The target is a lipocalin family protein from Flavobacteriaceae.

Target sequence: MKQIIIVLSAFILLSCNQNHKKEDLLGTWDIVSSIDIETGEVEEFPESDEELLAEFKSDSLYLIENSNPTNVFSWRINRDTLFLNEADTVYIKELTADKLVVEYDFIGMIRLELKKRKQ

Starting minibinder: MTEAERKVALRKFIANPSKLSAELKAKLEKAYKLATGEDFDRDLYQEFWFGASKEEKKEFVEETLEILEELE

Modelled complex:
């Protein structure tokens, strides 16, 4: 009993390390693909045809299409969740220095892959 | 079409209508107009969607898909 309790406490502490940091999102990201989770349908967004960007500034997230801002949101993070305009929830599934994967409801559950834009 | 396929079609209509057949695009234009009272304008739609409440988004999707199904 004692050893089981100690092990469970360690696992609980490790699971608390899944917090994403706001500064890791800052910058410009290319939207490279989307997947409809229900159907498995994939849409890819090659840079040569349409440029789709998400730009995270400190207090605003801009969606940009071919150099034109199309939307602006307020945003904040709590653990693995990104909140837009204090209403819409976006689940962060992967965040590395150059890759962002999110899931959200947009007429069905969507998985979106973004790639950090290099200079 | 299934319900899932209609959702995909509506999403494509909003995001990238060039990926739809001309016939399906025309049906979605009609369904959108019947649901909202307005012709589809991508910039006005995006302003609506990203400013809308969760309930407003749900109502739009449900009504538009319902009308699309009726036009099949």
């Amino acid at each position: 009993m004692k050893q089981i309790i100690i092990v469970l406490s360690a696992f609980i502490l490790l699971s608390c390390n899944q917090n994403h940091k706001k500064e890791d999102l800052l910058g410009t990201w290319d939207i490279v693909s989307s997947i409809d989770i229900e159907t498995g349908e994939v849409e890819e967004f090659p840079e040569s045809d349409e440029e789709l960007l998400a730009e995270f500034k400190s207090d605003s997230l801009y969606l940009i299409e071919n150099s034109n801002p199309t939307n602006v949101f307020s945003w904040r993070i709590n653990r693995d969740t990104l909140f837009l305009n204090e209403a819409d929830t976006v689940y962060i599934k992967e965040l590395t220095a150059d890759k962002l994967v999110v899931e959200y409801d947009f007429i069905g559950m969507i998985r979106l892959e973004l790639k950090k834009r290099k200079q | 079409m299934t319900e899932a396929e209609r959702k995909v079609a509506l999403r494509k209509f909003i995001a990238n209508p060039s990926k739809l057949s001309a016939e399906l695009k025309a049906k979605l234009e009609k369904a959108y107009k019947l649901a909202t009272g307005e012709d589809f304008d991508r910039d006005l739609y995006q302003e609506f969607w990203f400013g809308a409440s969760k309930e407003e988004k749900k109502e739009f999707v449900e009504e538009t898909l319902e009308i699309l199904e009726e036009l099949e």

All structures and outcomes here come from computed predictions, not from measurements.

## Mutant 1: positions 11 and 46

The binder's changes are R11->Y and Q46->L. R11, on helix 1, forms a salt bridge with target D36, hydrogen-bonds to the target backbone at F106 and I107, and lies against target F106 and I110. Q46, on helix 3, grazes target T70 and N71. Predicted binding is reduced relative to the start. No reliable pose emerges, plausibly because tyrosine cannot reproduce arginine's polar network.

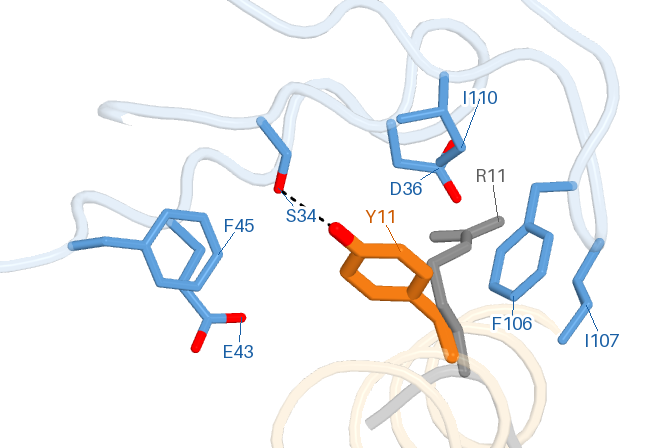
R11->Y near target D36, F106 and I107, with the old side chain gray, the new one orange and target residues blue. Here and below, any dashes link polar atoms that lie close in one sampled model; the text counts only contacts that most of the models share.

## Mutant 2: positions 11, 19 and 49

R11->I comes with K19->R and W49->K. The loop residue K19 pairs with target E43, and W49, on helix 3, rests on target F106. The mutant scores below the start, still the incumbent. Its placement is uncertain, and losing either the arginine or the aromatic ring could be responsible.

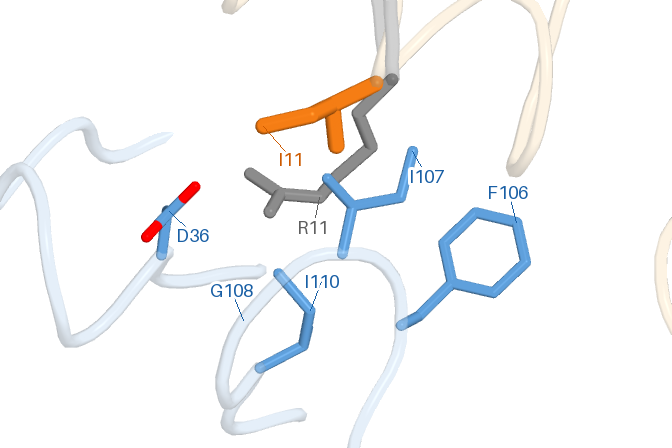
R11->I beside target D36, F106 and I110.

## Mutant 3: positions 11 and 12

R11->M and K12->Q replace neighbors that form salt bridges with target D36 and E41, respectively. This is a poorer predicted binder. It finds no dependable pose, perhaps because two acidic target residues lose their positive partners.

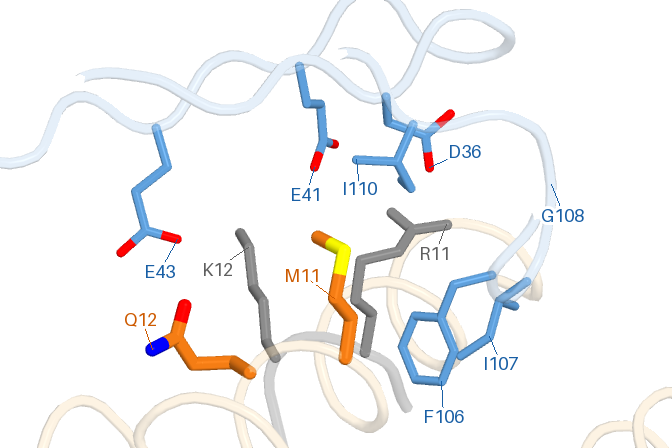
R11->M and K12->Q near target D36, E41 and F106.

## Mutant 4: positions 14, 45 and 60

Here the changes are I14->V, Y45->F and F60->Y. I14 on helix 1 sits against target F106, Y45 on helix 3 skims it, and F60 on helix 4 has no consistent target contact. Predicted binding improves, making this the incumbent. V14 meets target F106 and I107, F45 settles onto target F106, and Y60 stays uninvolved, while binder K7 loosens from target I107. A better hydrophobic fit may explain the gain, though no change is isolated.

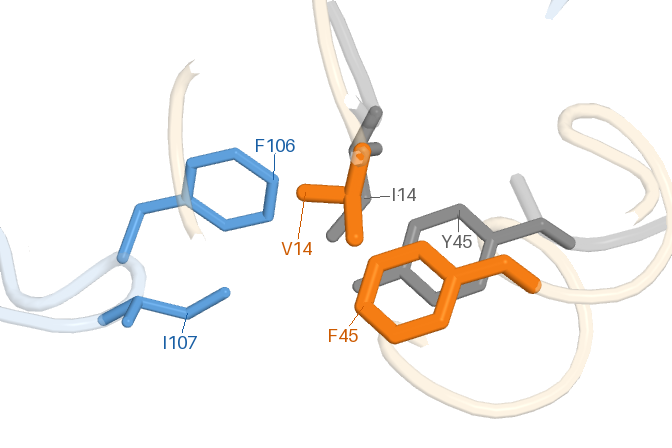
I14->V and Y45->F beside target F106 and I107.

## Mutant 5: positions 7 and 12

K7->F and K12->E alter two helix 1 lysines, one brushing target I107 and the other paired with target E41. The mutant underperforms in silico. F7 covers target I107 and G108, but E12 has no partner. The pose shifts, adding helix 3 contacts while separating binder R11 from target F106 and binder K57 from target D88. Repulsion between E12 and the acidic target surface is one likely cause.

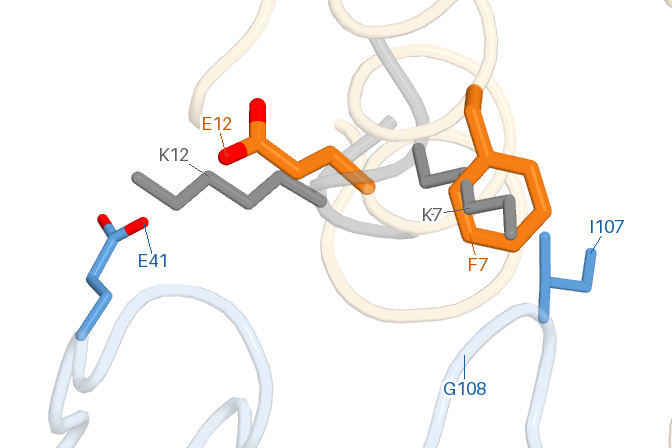
K7->F and K12->E with target E41, I107 and G108.

## Mutant 6: positions 46 and 50

Q46->I and F50->A both fall on helix 3, where Q46 skims target T70 and N71 and F50 leans on target F73. Predicted binding is essentially unchanged, and the incumbent stays. Neither new residue holds a target contact, suggesting that the aromatic pairing is dispensable.

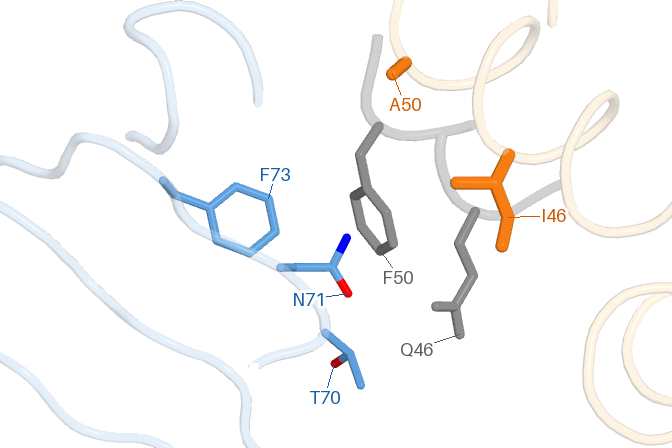
F50->A and Q46->I near target T70, N71 and F73.

## Mutant 7: positions 19 and 46

K19->H replaces a lysine now only grazing target E43, and Q46->S revisits the site by target T70 and N71. The mutant scores about level with the incumbent and is not kept. H19 remains marginal, and S46 hydrogen-bonds to target N71, perhaps gaining little over a bond to water.

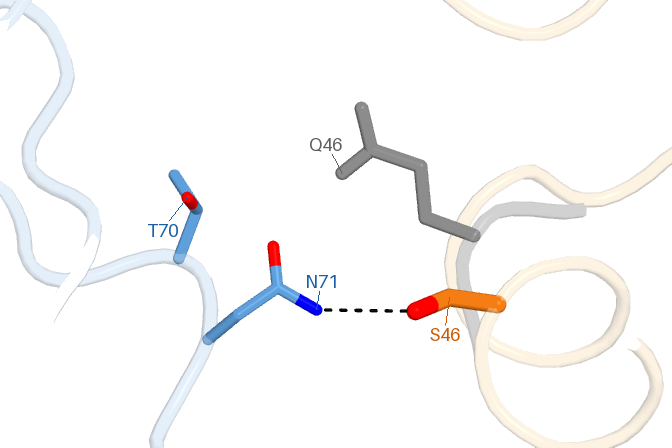
Q46->S beside target T70 and N71.

## Mutant 8: positions 11 and 50

R11->M and F50->K replace the arginine linking target D36 to the F106 loop and the ring against target F73. The mutant comes out far behind in the prediction. It cannot be placed with confidence. Since alanine is tolerated at 50, the missing arginine is the stronger suspect, though the new lysine may add to the cost.

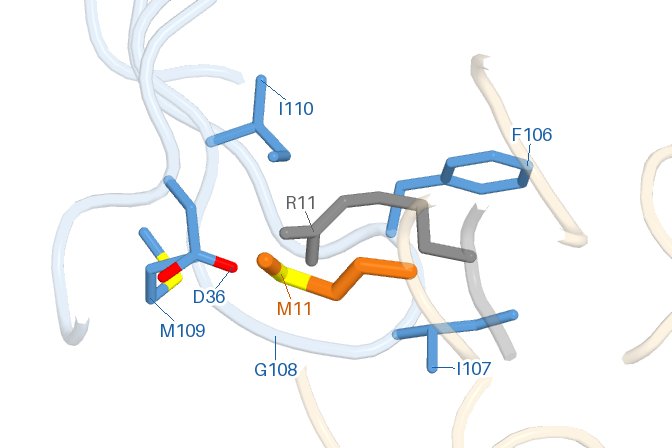
R11->M, laid onto the incumbent's pose, near target D36, F106 and I107.

## Mutant 9: positions 8 and 15

V8->R and A15->S lie on helix 1, where V8 contacts target D36 and A15 just reaches target F106. Predicted binding is about the same, so the incumbent stands. R8 lies along target T39 and forms a salt bridge with target E41, while S15 stays peripheral. Binder F45 slips off target F106, so gains and losses may cancel.

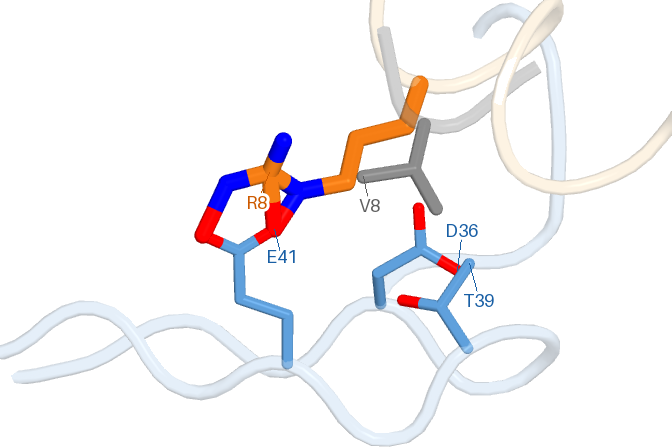
V8->R with target D36, T39 and E41.

## Mutant 10: positions 46 and 57

Q46->L, by target T70 and N71, is combined with K57->R on helix 4, where the lysine pairs with target D88. This outperforms the incumbent in silico and replaces it. L46 reaches target F106 as binder F45 loses that contact, and R57 keeps the salt bridge. Either leucine's nonpolar packing or arginine's broader grip on a carboxylate could be helping. The result also points to R11->Y as mutant 1's liability.

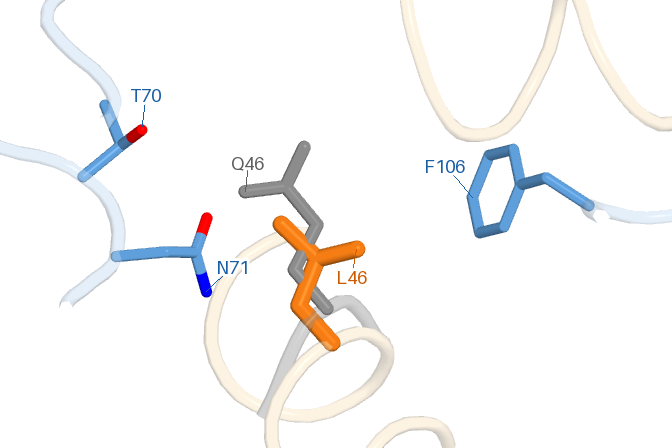
Q46->L near target T70, N71 and F106.

## Mutant 11: positions 8, 42 and 49

This mutant carries V8->R, R42->P and W49->F. V8 touches target D36, R42 on helix 3 pairs with target E65, and W49 covers target F106 and I107. It scores below the incumbent. The pose moves: F49 keeps both contacts and helix 1 gains some, but P42 has no partner, binder F50 leaves target F73, and R8 takes target E41 from binder K12. With V8->R tolerated earlier, the lost charge at 42 or proline's strain on the helix seems a likelier cause, though the smaller ring may matter.

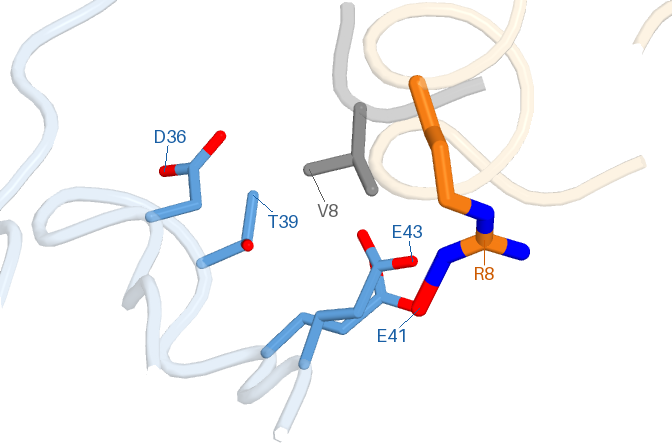
V8->R among target D36, T39, E41 and E43.

## Mutant 12: positions 5 and 12

On helix 1, E5->A replaces a residue skirting target T39, and K12->L replaces the partner of target E41. Predicted binding is greatly reduced. A5 makes no lasting contact and L12 only brushes target E43, although binder N16 and F45 gain packing. The lost salt bridge is the simplest explanation, consistent with mutants 3 and 5.

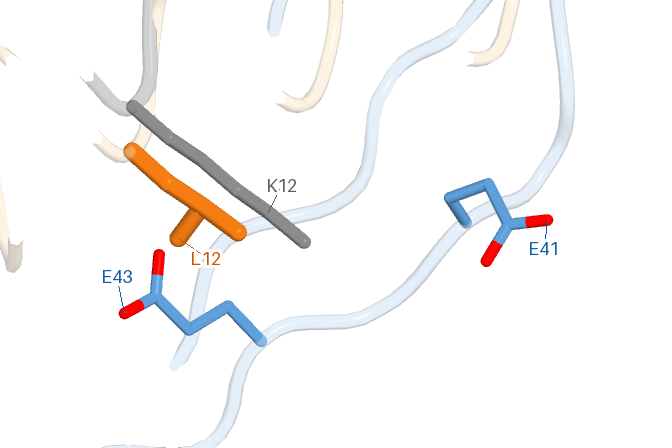
K12->L beside target E41 and E43.

## Mutant 13: positions 4, 19 and 54

Next come A4->I, K19->G and K54->R. A4 on helix 1 nestles against target E38, K19 grazes target E43 and E44, and K54 on helix 4 grazes target D88. The result is a poorer predicted binder. I4 only skims target T39, and G19 and R54 hold no contact. Binder K7 gains contacts and R11 closes on target D36, but binder V8 leaves it and R11 loses its hydrogen bond to target F106. Added bulk at 4 may be nudging the helix.

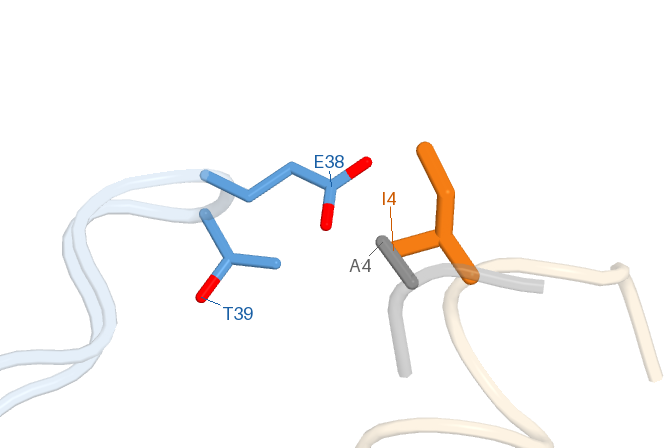
A4->I near target E38 and T39.

## Mutant 14: positions 10 and 60

L10->I alters a helix 1 contact with target I107, and Y60->F restores the starting residue at a site without steady target contact. The mutant comes out ahead in the prediction and becomes the incumbent. I10 keeps the contact and F60 makes none, while binder K7 regains target I107 and binder F50 adds target N71. Subtle repacking is possible, but the contacts do not show which change matters.

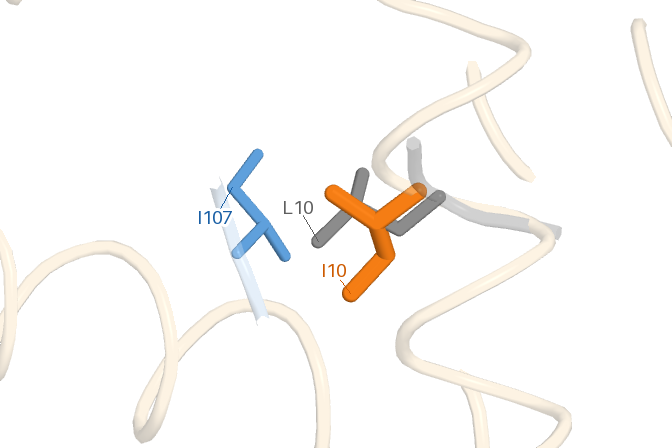
L10->I against target I107.

## Mutant 15: positions 11 and 16

R11->D reverses the charge facing target D36, and N16->K alters a loop residue lightly touching target E50. The mutant scores far below the incumbent. No trustworthy pose results, presumably because aspartate repels target D36 and cannot donate arginine's hydrogen bonds.

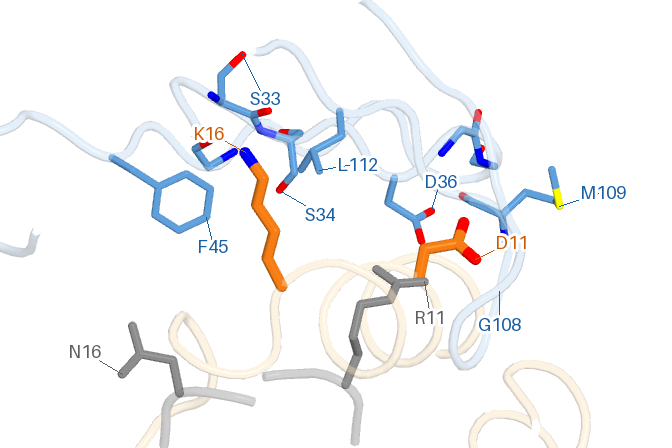
R11->D and N16->K, laid onto the incumbent's pose, near target D36, E38 and E43.

## Mutant 16: positions 10 and 16

I10->V trims the side chain on target I107, and N16->S shortens the one near target E50. Predicted binding is reduced. V10 retains its contact and S16 hydrogen-bonds to target E43, but both contacts gained in mutant 14 disappear. Valine may be too small to support that arrangement, though serine could share the blame.

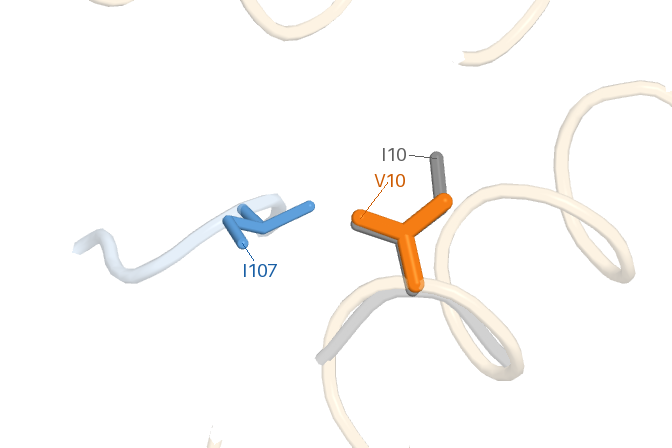
I10->V against target I107.

## Mutant 17: positions 15 and 57

A15->L enlarges a residue currently clear of the target, and R57->N replaces the partner of target D88. This is a much poorer predicted binder. L15 reaches target F106, as do binder F45 and L46, but N57 is unpaired and the shifted pose pulls binder A4 and V8 off target E38 and D36. The missing salt bridge, crowding by leucine, or both could be responsible.

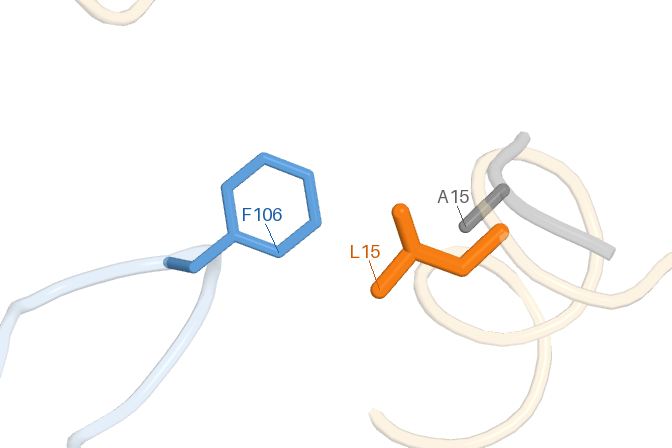
A15->L beside target F106.

## What the target asks of a binder

The best design overall is mutant 14: MTEAERKVAIRKFVANPSKLSAELKAKLEKAYKLATGEDFDRDLFLEFWFGASKEERKEFVEETLEILEELE

It carries L10->I, I14->V, Y45->F, Q46->L and K57->R, and is a far better predicted binder than the start, with a confidently modelled interface.

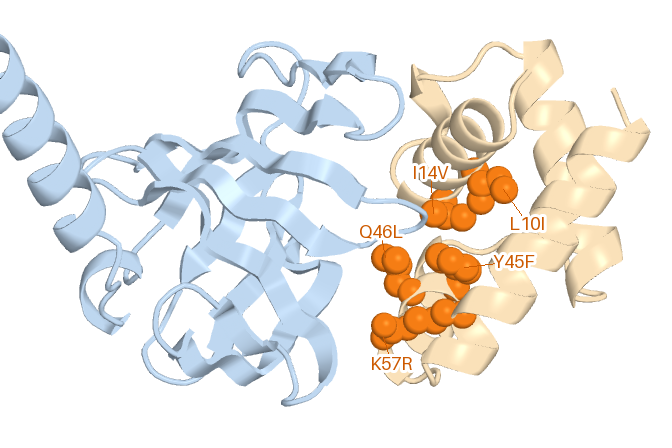
The final complex, with the target pale blue, the binder pale orange and side chains that differ from the start as orange spheres.

The predictions favor a hydrophobic cradle for the target's F106 and I107 loop, supplied here by binder I10, V14, W49 and V61. Binder R11 ties that loop to target D36, and every mutant replacing it loses a reliable pose.

Around this center, they favor positive side chains facing the target's acids: binder K12 for target E41, R57 for target D88 and, on thinner evidence, R42 for target E65. Small residues appear preferable at binder positions 4 and 15, while 8, 19, 46 and 50 tolerate some variety.

Since changes always come in groups, these preferences are inferred. The predictions argue against neutralizing or reversing the key charges, placing proline in helix 3, or trading a salt bridge for extra hydrophobic contact.